Editing a nanobody against a YceI family protein

The target was a YceI family protein from Actinomycetota, with this sequence: MATSKKTGSAHHGQWTVVAREGHINLKTNRIGIFTIDATAPIVGGEADWQAGQATLKLEVGINEVKTGNRLLDPEVHALVNSGSDGVLTFAGTGHVTDSEVRFEGKAWAGNVEVPLVLTGEPQDFGGEERDVTIDGTATFEDIHLPLPGFSNVKSIDVHIRGLLKLMRA

The starting nanobody binder, numbered sequentially rather than by an antibody scheme, was: QVQLVESGGGLVQPGGSLRLSCVDSRSISNILFSNWYRQAPGKERELVAALLGGVSANYADSVKGRFTISRDNAKNTVYLQMRDLKPEDTAVYYCNLTLRGTGEVTPWGQGTQVTVSS

Modelled complex:
């Protein structure tokens, strides 16, 4: 009996985004006299890789964001927790090319939802693991920040960069 | 209602120095930011310096390297030390505080006039 699992690609299948490994950086454009350059942990996710197509779900712990200033972090955490369960989720689908995947989808937390395109660039060192760098920009409107003069920001671009660690599911 | 009182302004020549003071008579203890703004004639009020928690200062590009914000908790006073003053620094200077938890800001005071002219 020939196995139905011996197909032409060792890369096809389901992948788990390894929680608490890798990193996500969130960087804003200048907001008055401030620049936010923050990190947040990856708390989960999954990817599915098919011939020419991939999906990505990524979960980011924004209730654990670090802004580089320990006095500001609790204020950000309070705002995030008042409006959500403290997790920012991305879900997107894209076509696989030679060197990258352009995931088109959306990111959401609580009642806030934005369209987002993440470009993923995998590095394949074989076997059961992959490193994937991601890059994208989301625009948020009408958000509150704990910054003087900018407690309500009409529009802010957030540049997203990260390294994901994937393991076969 | 908390209202802060600004003082220390005056007339100086270009290149001169002034130290502004902002006194908080109610001794507020839940401060997130201590802030200095300025407003030149015909312009909107702009944030020029903000001190996070008494230790981390941020400055507008136009004043960076010349202005220093600080706070003396024993005197409930926020300072703005201004050096190398330029004509474009001429404005009424105001302070306020941003409070922890609520993000509430204290009301504007009357401000203190700084005039830089030869």
């Amino acid at each position: 009996m020939a196995t139905s699992k011996k197909t032409g690609s060792a890369h096809h299948g389901q992948w788990t985004v390894v929680a608490r490994e890798g990193h996500i950086n969130l960087k804003t454009n200048r907001i008055g006299i401030f620049t936010i350059d923050a990190t947040a942990p990856i708390v989960g996710g999954e990817a599915d890789w098919q011939a020419g197509q991939a999906t990505l779900k990524l979960e980011v712990g924004i209730n654990e964001v670090k802004t580089g200033n320990r006095l500001l972090d609790p204020e950000v955490h309070a705002l995030v927790n008042s409006g959500s369960d403290g997790v920012l989720t991305f879900a997107g689908t894209g076509h696989v090319t030679d060197s990258e995947v352009r995931f088109e989808g959306k990111a959401w937390a609580g009642n806030v939802e934005v369209p987002l395109v993440l470009t993923g660039e995998p590095q394949d060192f074989g076997g059961e693991e992959r490193d994937v760098t991601i890059d994208g920009t989301a625009t948020f409107e009408d958000i509150h920040l704990p910054l003087p003069g900018f407690s309500n920001v009409k529009s802010i671009d957030v540049h997203i960069r990260g390294l994901l660690k994937l393991m076969r599911a | 209602q908390v209202q802060l009182v600004e003082s220390g302004g005056g007339l100086v020549q270009p290149g001169g120095s002034l130290r502004l003071s902002c006194v908080d008579s109610r001794s507020i203890s839940n401060i997130l930011f201590s802030n200095w703004y300025r407003q030149a004639p015909g312009k909107e009020r702009e944030l020029v310096a903000a001190l996070l928690g008494g230790v981390s200062a941020n400055y507008a590009d136009s004043v960076k390297g010349r202005f220093t914000i600080s706070r003396d908790n024993a005197k409930n006073t926020v300072y703005l030390q201004m050096r190398d003053l330029k004509p474009e620094d001429t404005a009424v200077y105001y302070c306020n505080l941003t409070l922890r938890g609520t993000g509430e800001v204290t009301p504007w005071g009357q401000g203190t006039q700084v005039t830089v002219s030869s």

All structures and outcomes described here were predicted by computation, and none was measured in an experiment.

The first mutant carried L32R in the binder's CDR1, and it underperformed the starting design in silico. Leucine had rested against E75 on a target helix. Arginine kept that contact, added a salt bridge to E75 and reached target P146, but the surroundings changed. Binder G101 lost its backbone hydrogen bond to E75, binder L47 left target F34, and binder L52 moved from target N69 to L72. These losses may have outweighed the new charge pair. The starting design remained the reference, the best design so far and the basis for the next edit.

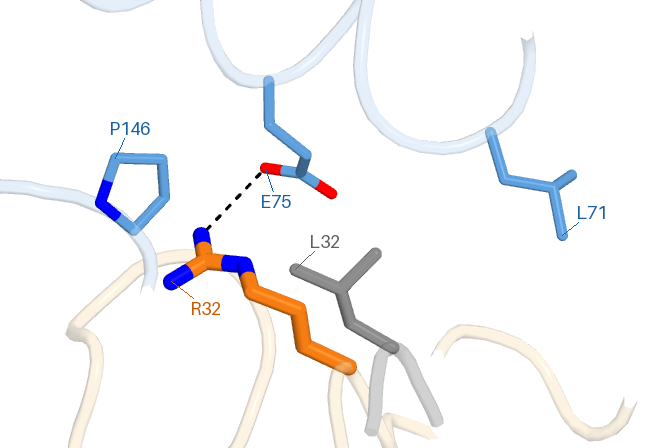
L32R is shown with the old side chain in gray, the new one in orange, and target L71, E75 and P146 in blue. Dashes in these pictures mark polar contacts in a single prediction; a bond that most other predictions lack is treated as absent in the text.

With L52Y, in CDR2, predicted affinity was far lower. Leucine had lain against N69 in a target loop, whereas the tyrosine mutant could not be placed reliably on the target. The ring may have been too large for the space, although no dependable contacts were available to confirm this.

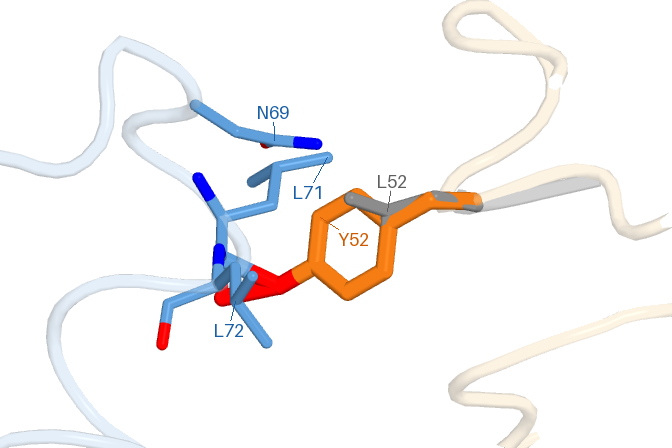
L52Y is shown with target N69, L71 and L72.

L52V, at the same position, was predicted to be tolerated, ranking about level with the reference. Valine touched target N69 as leucine had, suggesting that a somewhat shorter aliphatic side chain could do the same job. Leucine was retained.

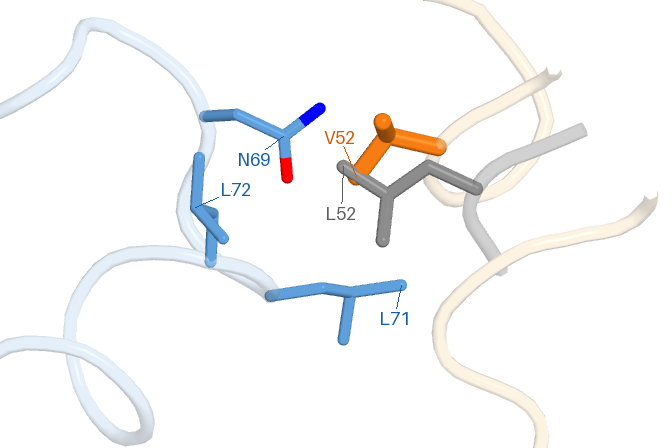
L52V appears beside target N69, L71 and L72.

The CDR1 edit F33W outperformed the reference in silico. Phenylalanine had nestled against the target loop residues F34, L147 and P148. Tryptophan preserved this hydrophobic packing and added a hydrogen bond to the backbone of target P146. Its indole NH can donate a hydrogen bond, which a phenyl ring cannot, and this probably contributed to the gain. The mutant became the reference.

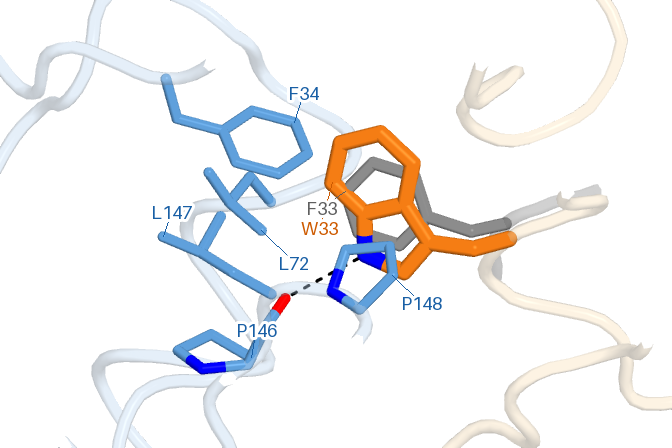
F33W is shown among target F34, L72, P146, L147 and P148.

Replacing that tryptophan through W33I was computed to be strongly unfavorable. The indole had supplied packing against target F34, L147 and P148 and the bond to P146, while isoleucine gave no trustworthy arrangement of the complex. A short, branched side chain presumably could not cover the same surface, and it had no hydrogen bond donor.

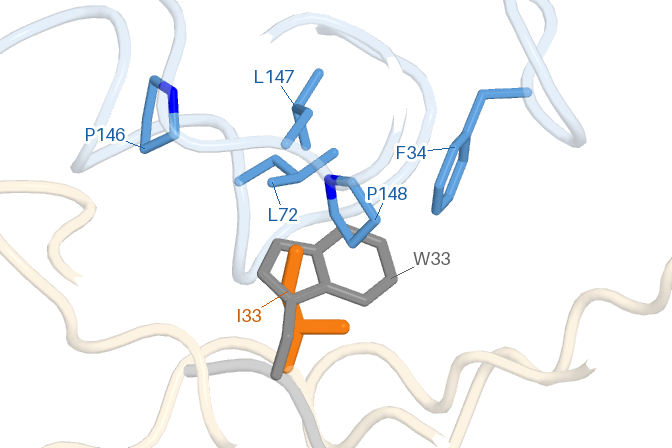
W33I is shown among target F34, L72, P146, L147 and P148.

In CDR3, G101H left predicted affinity essentially unchanged. Glycine and histidine both formed a backbone hydrogen bond with target E75. Such a bond can survive a change of side chain, and the imidazole added no contact of its own. The edit was not carried forward.

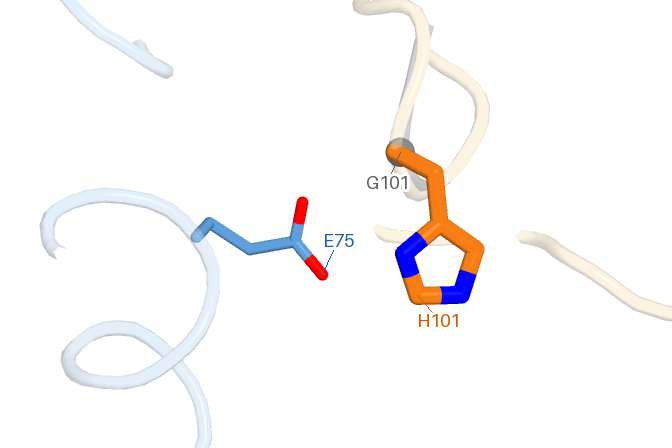
G101H appears with target E75.

The CDR2 mutant S56T ranked alongside the reference and did not replace it. Serine only grazed target N69, and threonine did the same, so the extra methyl group apparently found little to engage at this edge of the interface.

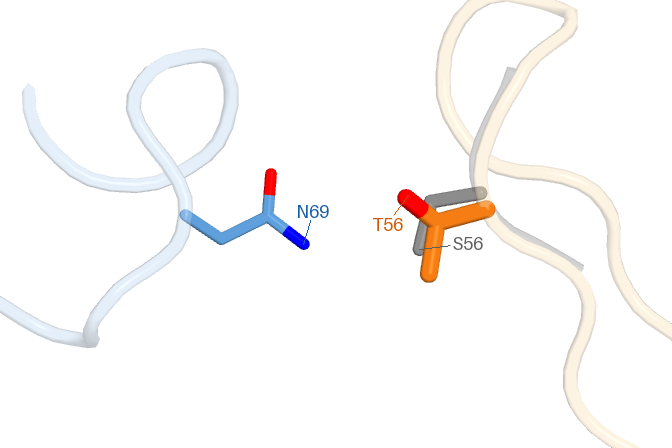
S56T is shown next to target N69.

G101K was computed to be neutral. Lysine might have been expected to pair with the acidic target E75, but it showed only the backbone hydrogen bond that glycine already made. Bringing opposite charges near each other did not guarantee a salt bridge, and glycine stayed.

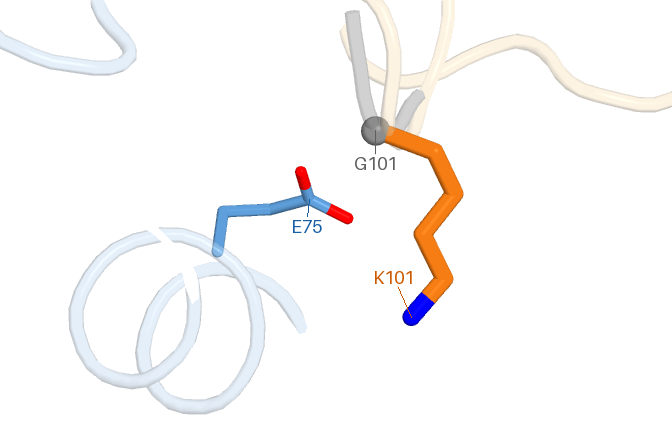
G101K is drawn with target E75.

The CDR1 edit S29T made no appreciable difference in silico and was not kept. Neither serine nor threonine maintained contact with the target, consistent with a conservative change outside the interface.

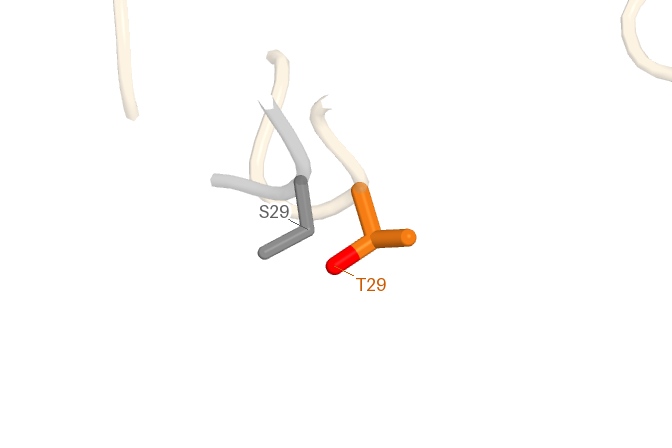
S29T is shown with no target residue near enough to draw.

L52Y was tried again, now in the presence of W33, and was predicted to be severely damaging. In this reference, leucine lay against both N69 and L71 of the target. The tyrosine mutant again lacked a reliable binding geometry, so the tryptophan in CDR1 had not made this CDR2 edit acceptable.

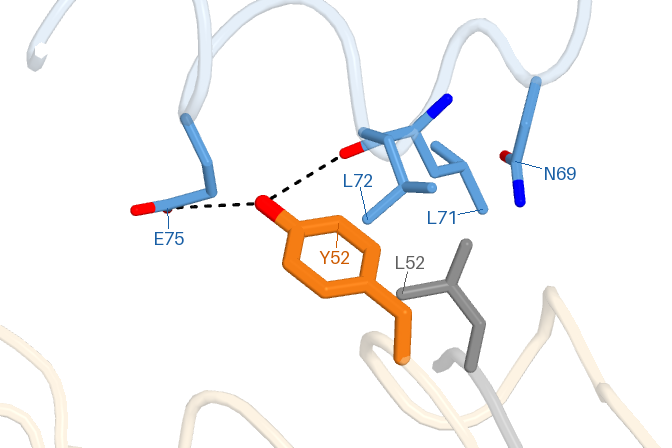
L52Y appears with target N69, L71, L72 and E75.

S56R was predicted to be tolerated, without displacing the reference. Serine had brushed target N69, and the longer arginine brushed G68 as well, but neither engaged firmly. Together with the threonine mutant, this suggested a peripheral position with room for different sizes and charges.

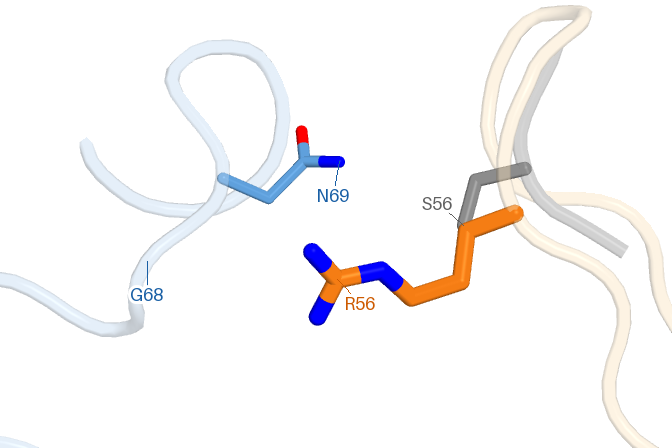
S56R is shown beside target G68 and N69.

The mutant bearing T98I, in CDR3, ranked lower than the reference. Threonine had only skimmed target P148, whereas isoleucine packed against it. The contacts did not explain the decline, since nonpolar packing on a proline would ordinarily seem helpful. Threonine was retained.

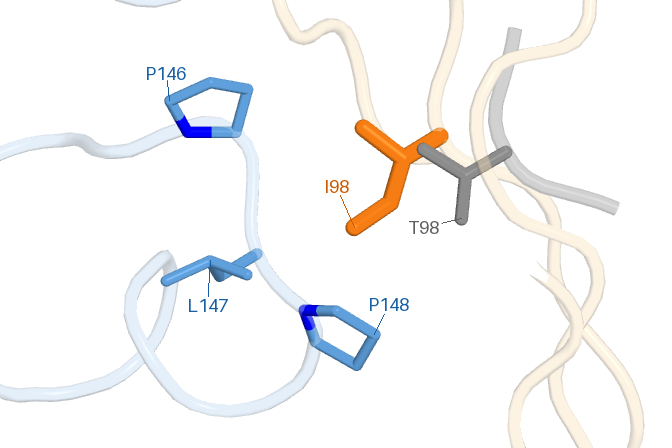
T98I is drawn near target P146, L147 and P148.

L52R underperformed in silico by a wide margin. Leucine's packing against target N69 and L71 gave way to a complex too uncertain to interpret. Arginine and tyrosine are both larger and more polar than leucine, while the tolerated valine is small and nonpolar. The position therefore seemed to need a compact aliphatic residue, though size and polarity could not be separated as causes.

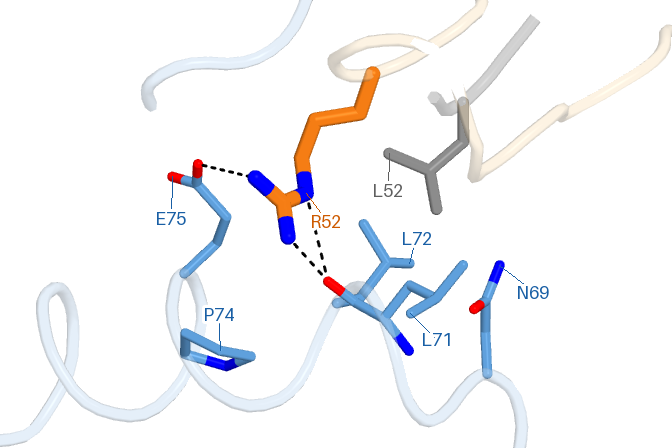
L52R is shown with target N69, L71, L72, P74 and E75.

Predicted affinity was also much lower with N35W, at the end of CDR1. The small asparagine had sat against target P148, and no convincing placement emerged for the tryptophan mutant. Binder W33 and L47 already contacted that proline, so another bulky ring may have overcrowded the area.

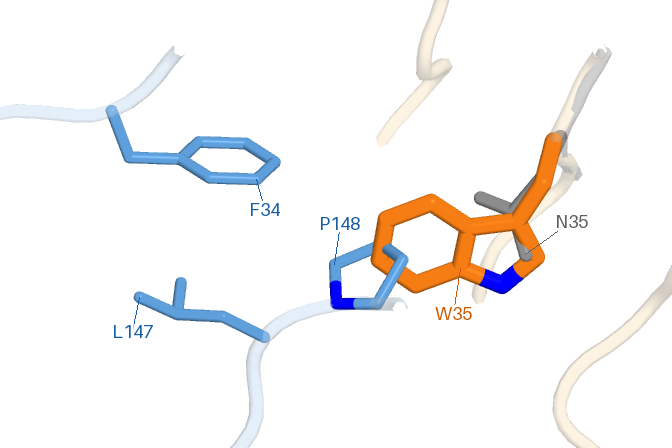
The N35W mutant is laid onto the reference's pose, with target F34, L147 and P148.

L32K was computed to be highly unfavorable. Lysine kept leucine's packing against target E75 and formed a salt bridge with it, and binder S56 gained a hydrogen bond to target N69. However, binder L52 lost its contact with N69, and binder G101 lost its backbone bond to E75. The same two losses had accompanied L32R, suggesting that a long, positive side chain here reached E75 at the expense of the surrounding fit.

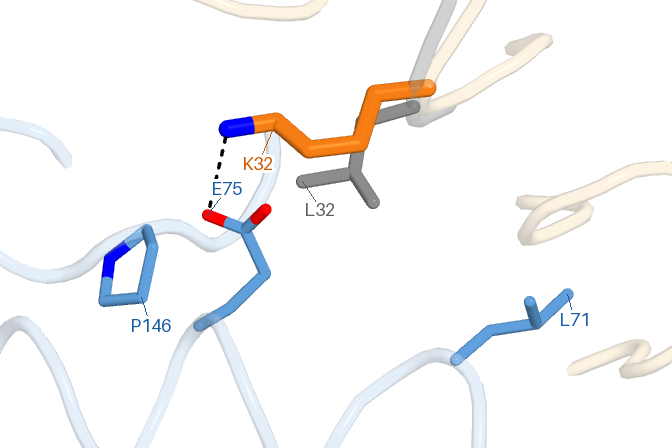
L32K appears with target L71, E75 and P146.

G101R ranked about the same as the reference, which stayed in place. Arginine made only glancing contact with target E75, without glycine's backbone hydrogen bond or a new salt bridge. Losing that bond had no evident cost here, so its loss alone was unlikely to explain the results at binder position 32.

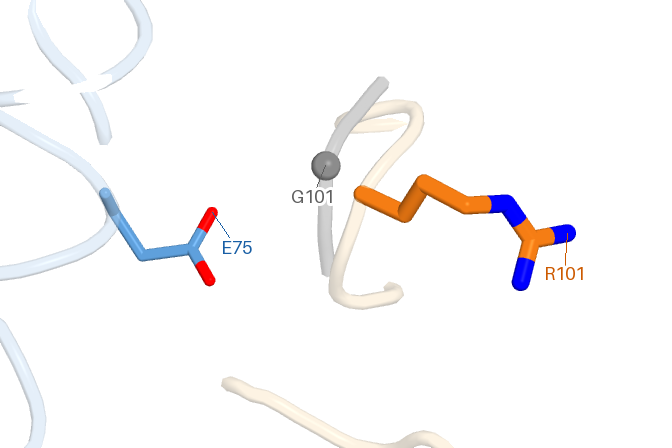
G101R is shown beside target E75.

G101F was predicted to be advantageous. Phenylalanine retained the backbone hydrogen bond to target E75 and, unlike glycine, packed against P74 and E75 on the helix. The neighboring binder R100 also gained a salt bridge to E75. A phenyl ring suits the nonpolar surfaces of proline and of glutamate's carbon chain, and histidine, lysine and arginine had shown no such packing. The benefit plausibly came from this packing, the neighboring salt bridge, or both. This mutant, carrying W33 and F101, became the reference.

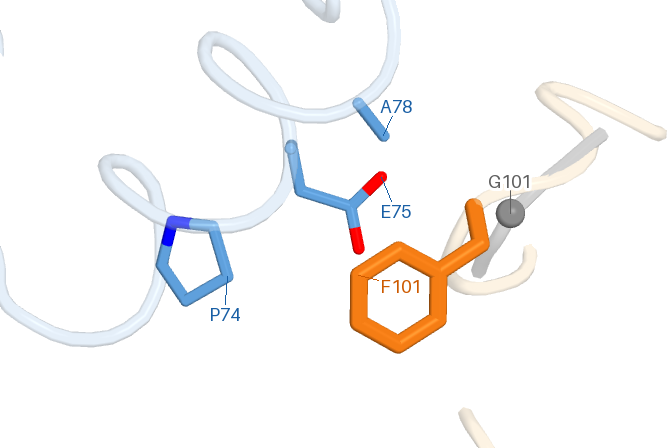
G101F is drawn with target P74, E75 and A78.

W33F restored the original CDR1 residue while keeping F101, and the mutant ranked far lower. Phenylalanine still contacted target F34, L147 and P148, but the hydrogen bond to the P146 backbone disappeared. The reversal supported a role for that bond, perhaps helped by the indole's broader surface, and tryptophan was kept.

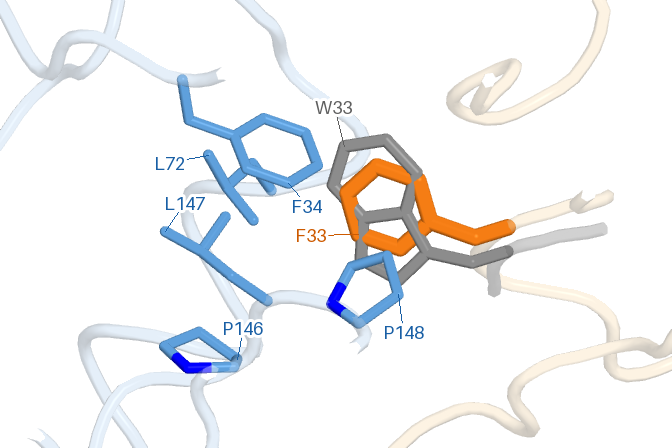
W33F is shown among target F34, L72, P146, L147 and P148.

The best design overall combined F33W and G101F. It far outperformed the starting nanobody in silico, and its interface was predicted with moderate confidence. Its sequence was: QVQLVESGGGLVQPGGSLRLSCVDSRSISNILWSNWYRQAPGKERELVAALLGGVSANYADSVKGRFTISRDNAKNTVYLQMRDLKPEDTAVYYCNLTLRFTGEVTPWGQGTQVTVSS

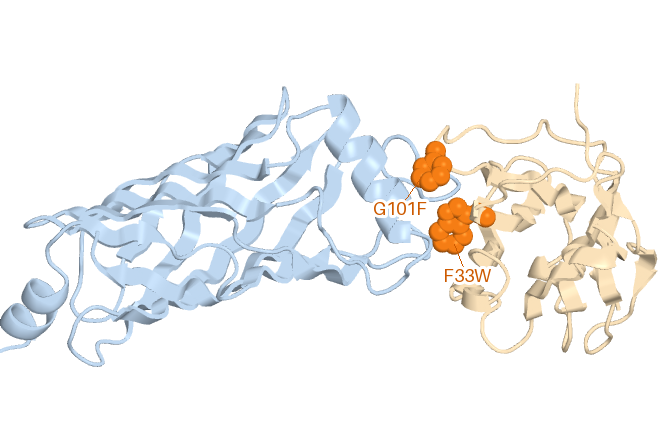
The final complex is shown with the target in pale blue, the binder in pale orange, and the edited side chains W33 and F101 as orange spheres.

Against this target, the predictions favored aromatic side chains at two binder positions. At 33, they preferred tryptophan, which covered target F34, L147 and P148 while hydrogen bonding to the P146 backbone. At 101, they preferred phenylalanine, which lay against the helix at target P74 and E75, with binder R100 supplying a salt bridge. They also favored keeping leucine at binder position 32, against target L71 and E75, a compact aliphatic residue at 52, near target N69 and L71, and the small asparagine at 35, against target P148.

Other contacts in the final model were never probed by edits. Binder L47 and N58 rested on target I33 and F34, binder Y37 hydrogen bonded to the backbone of target G149, and binder D61 paired with target R30. Binder positions 29 and 56 were indifferent to the replacements tried.

The predictions argued against lysine or arginine at binder position 32, phenylalanine or isoleucine in place of tryptophan at 33, tryptophan at 35, tyrosine or arginine at 52, and isoleucine at 98. A new contact was not sufficient by itself, and the favored edits added a hydrogen bond or nonpolar packing while leaving the existing contacts intact.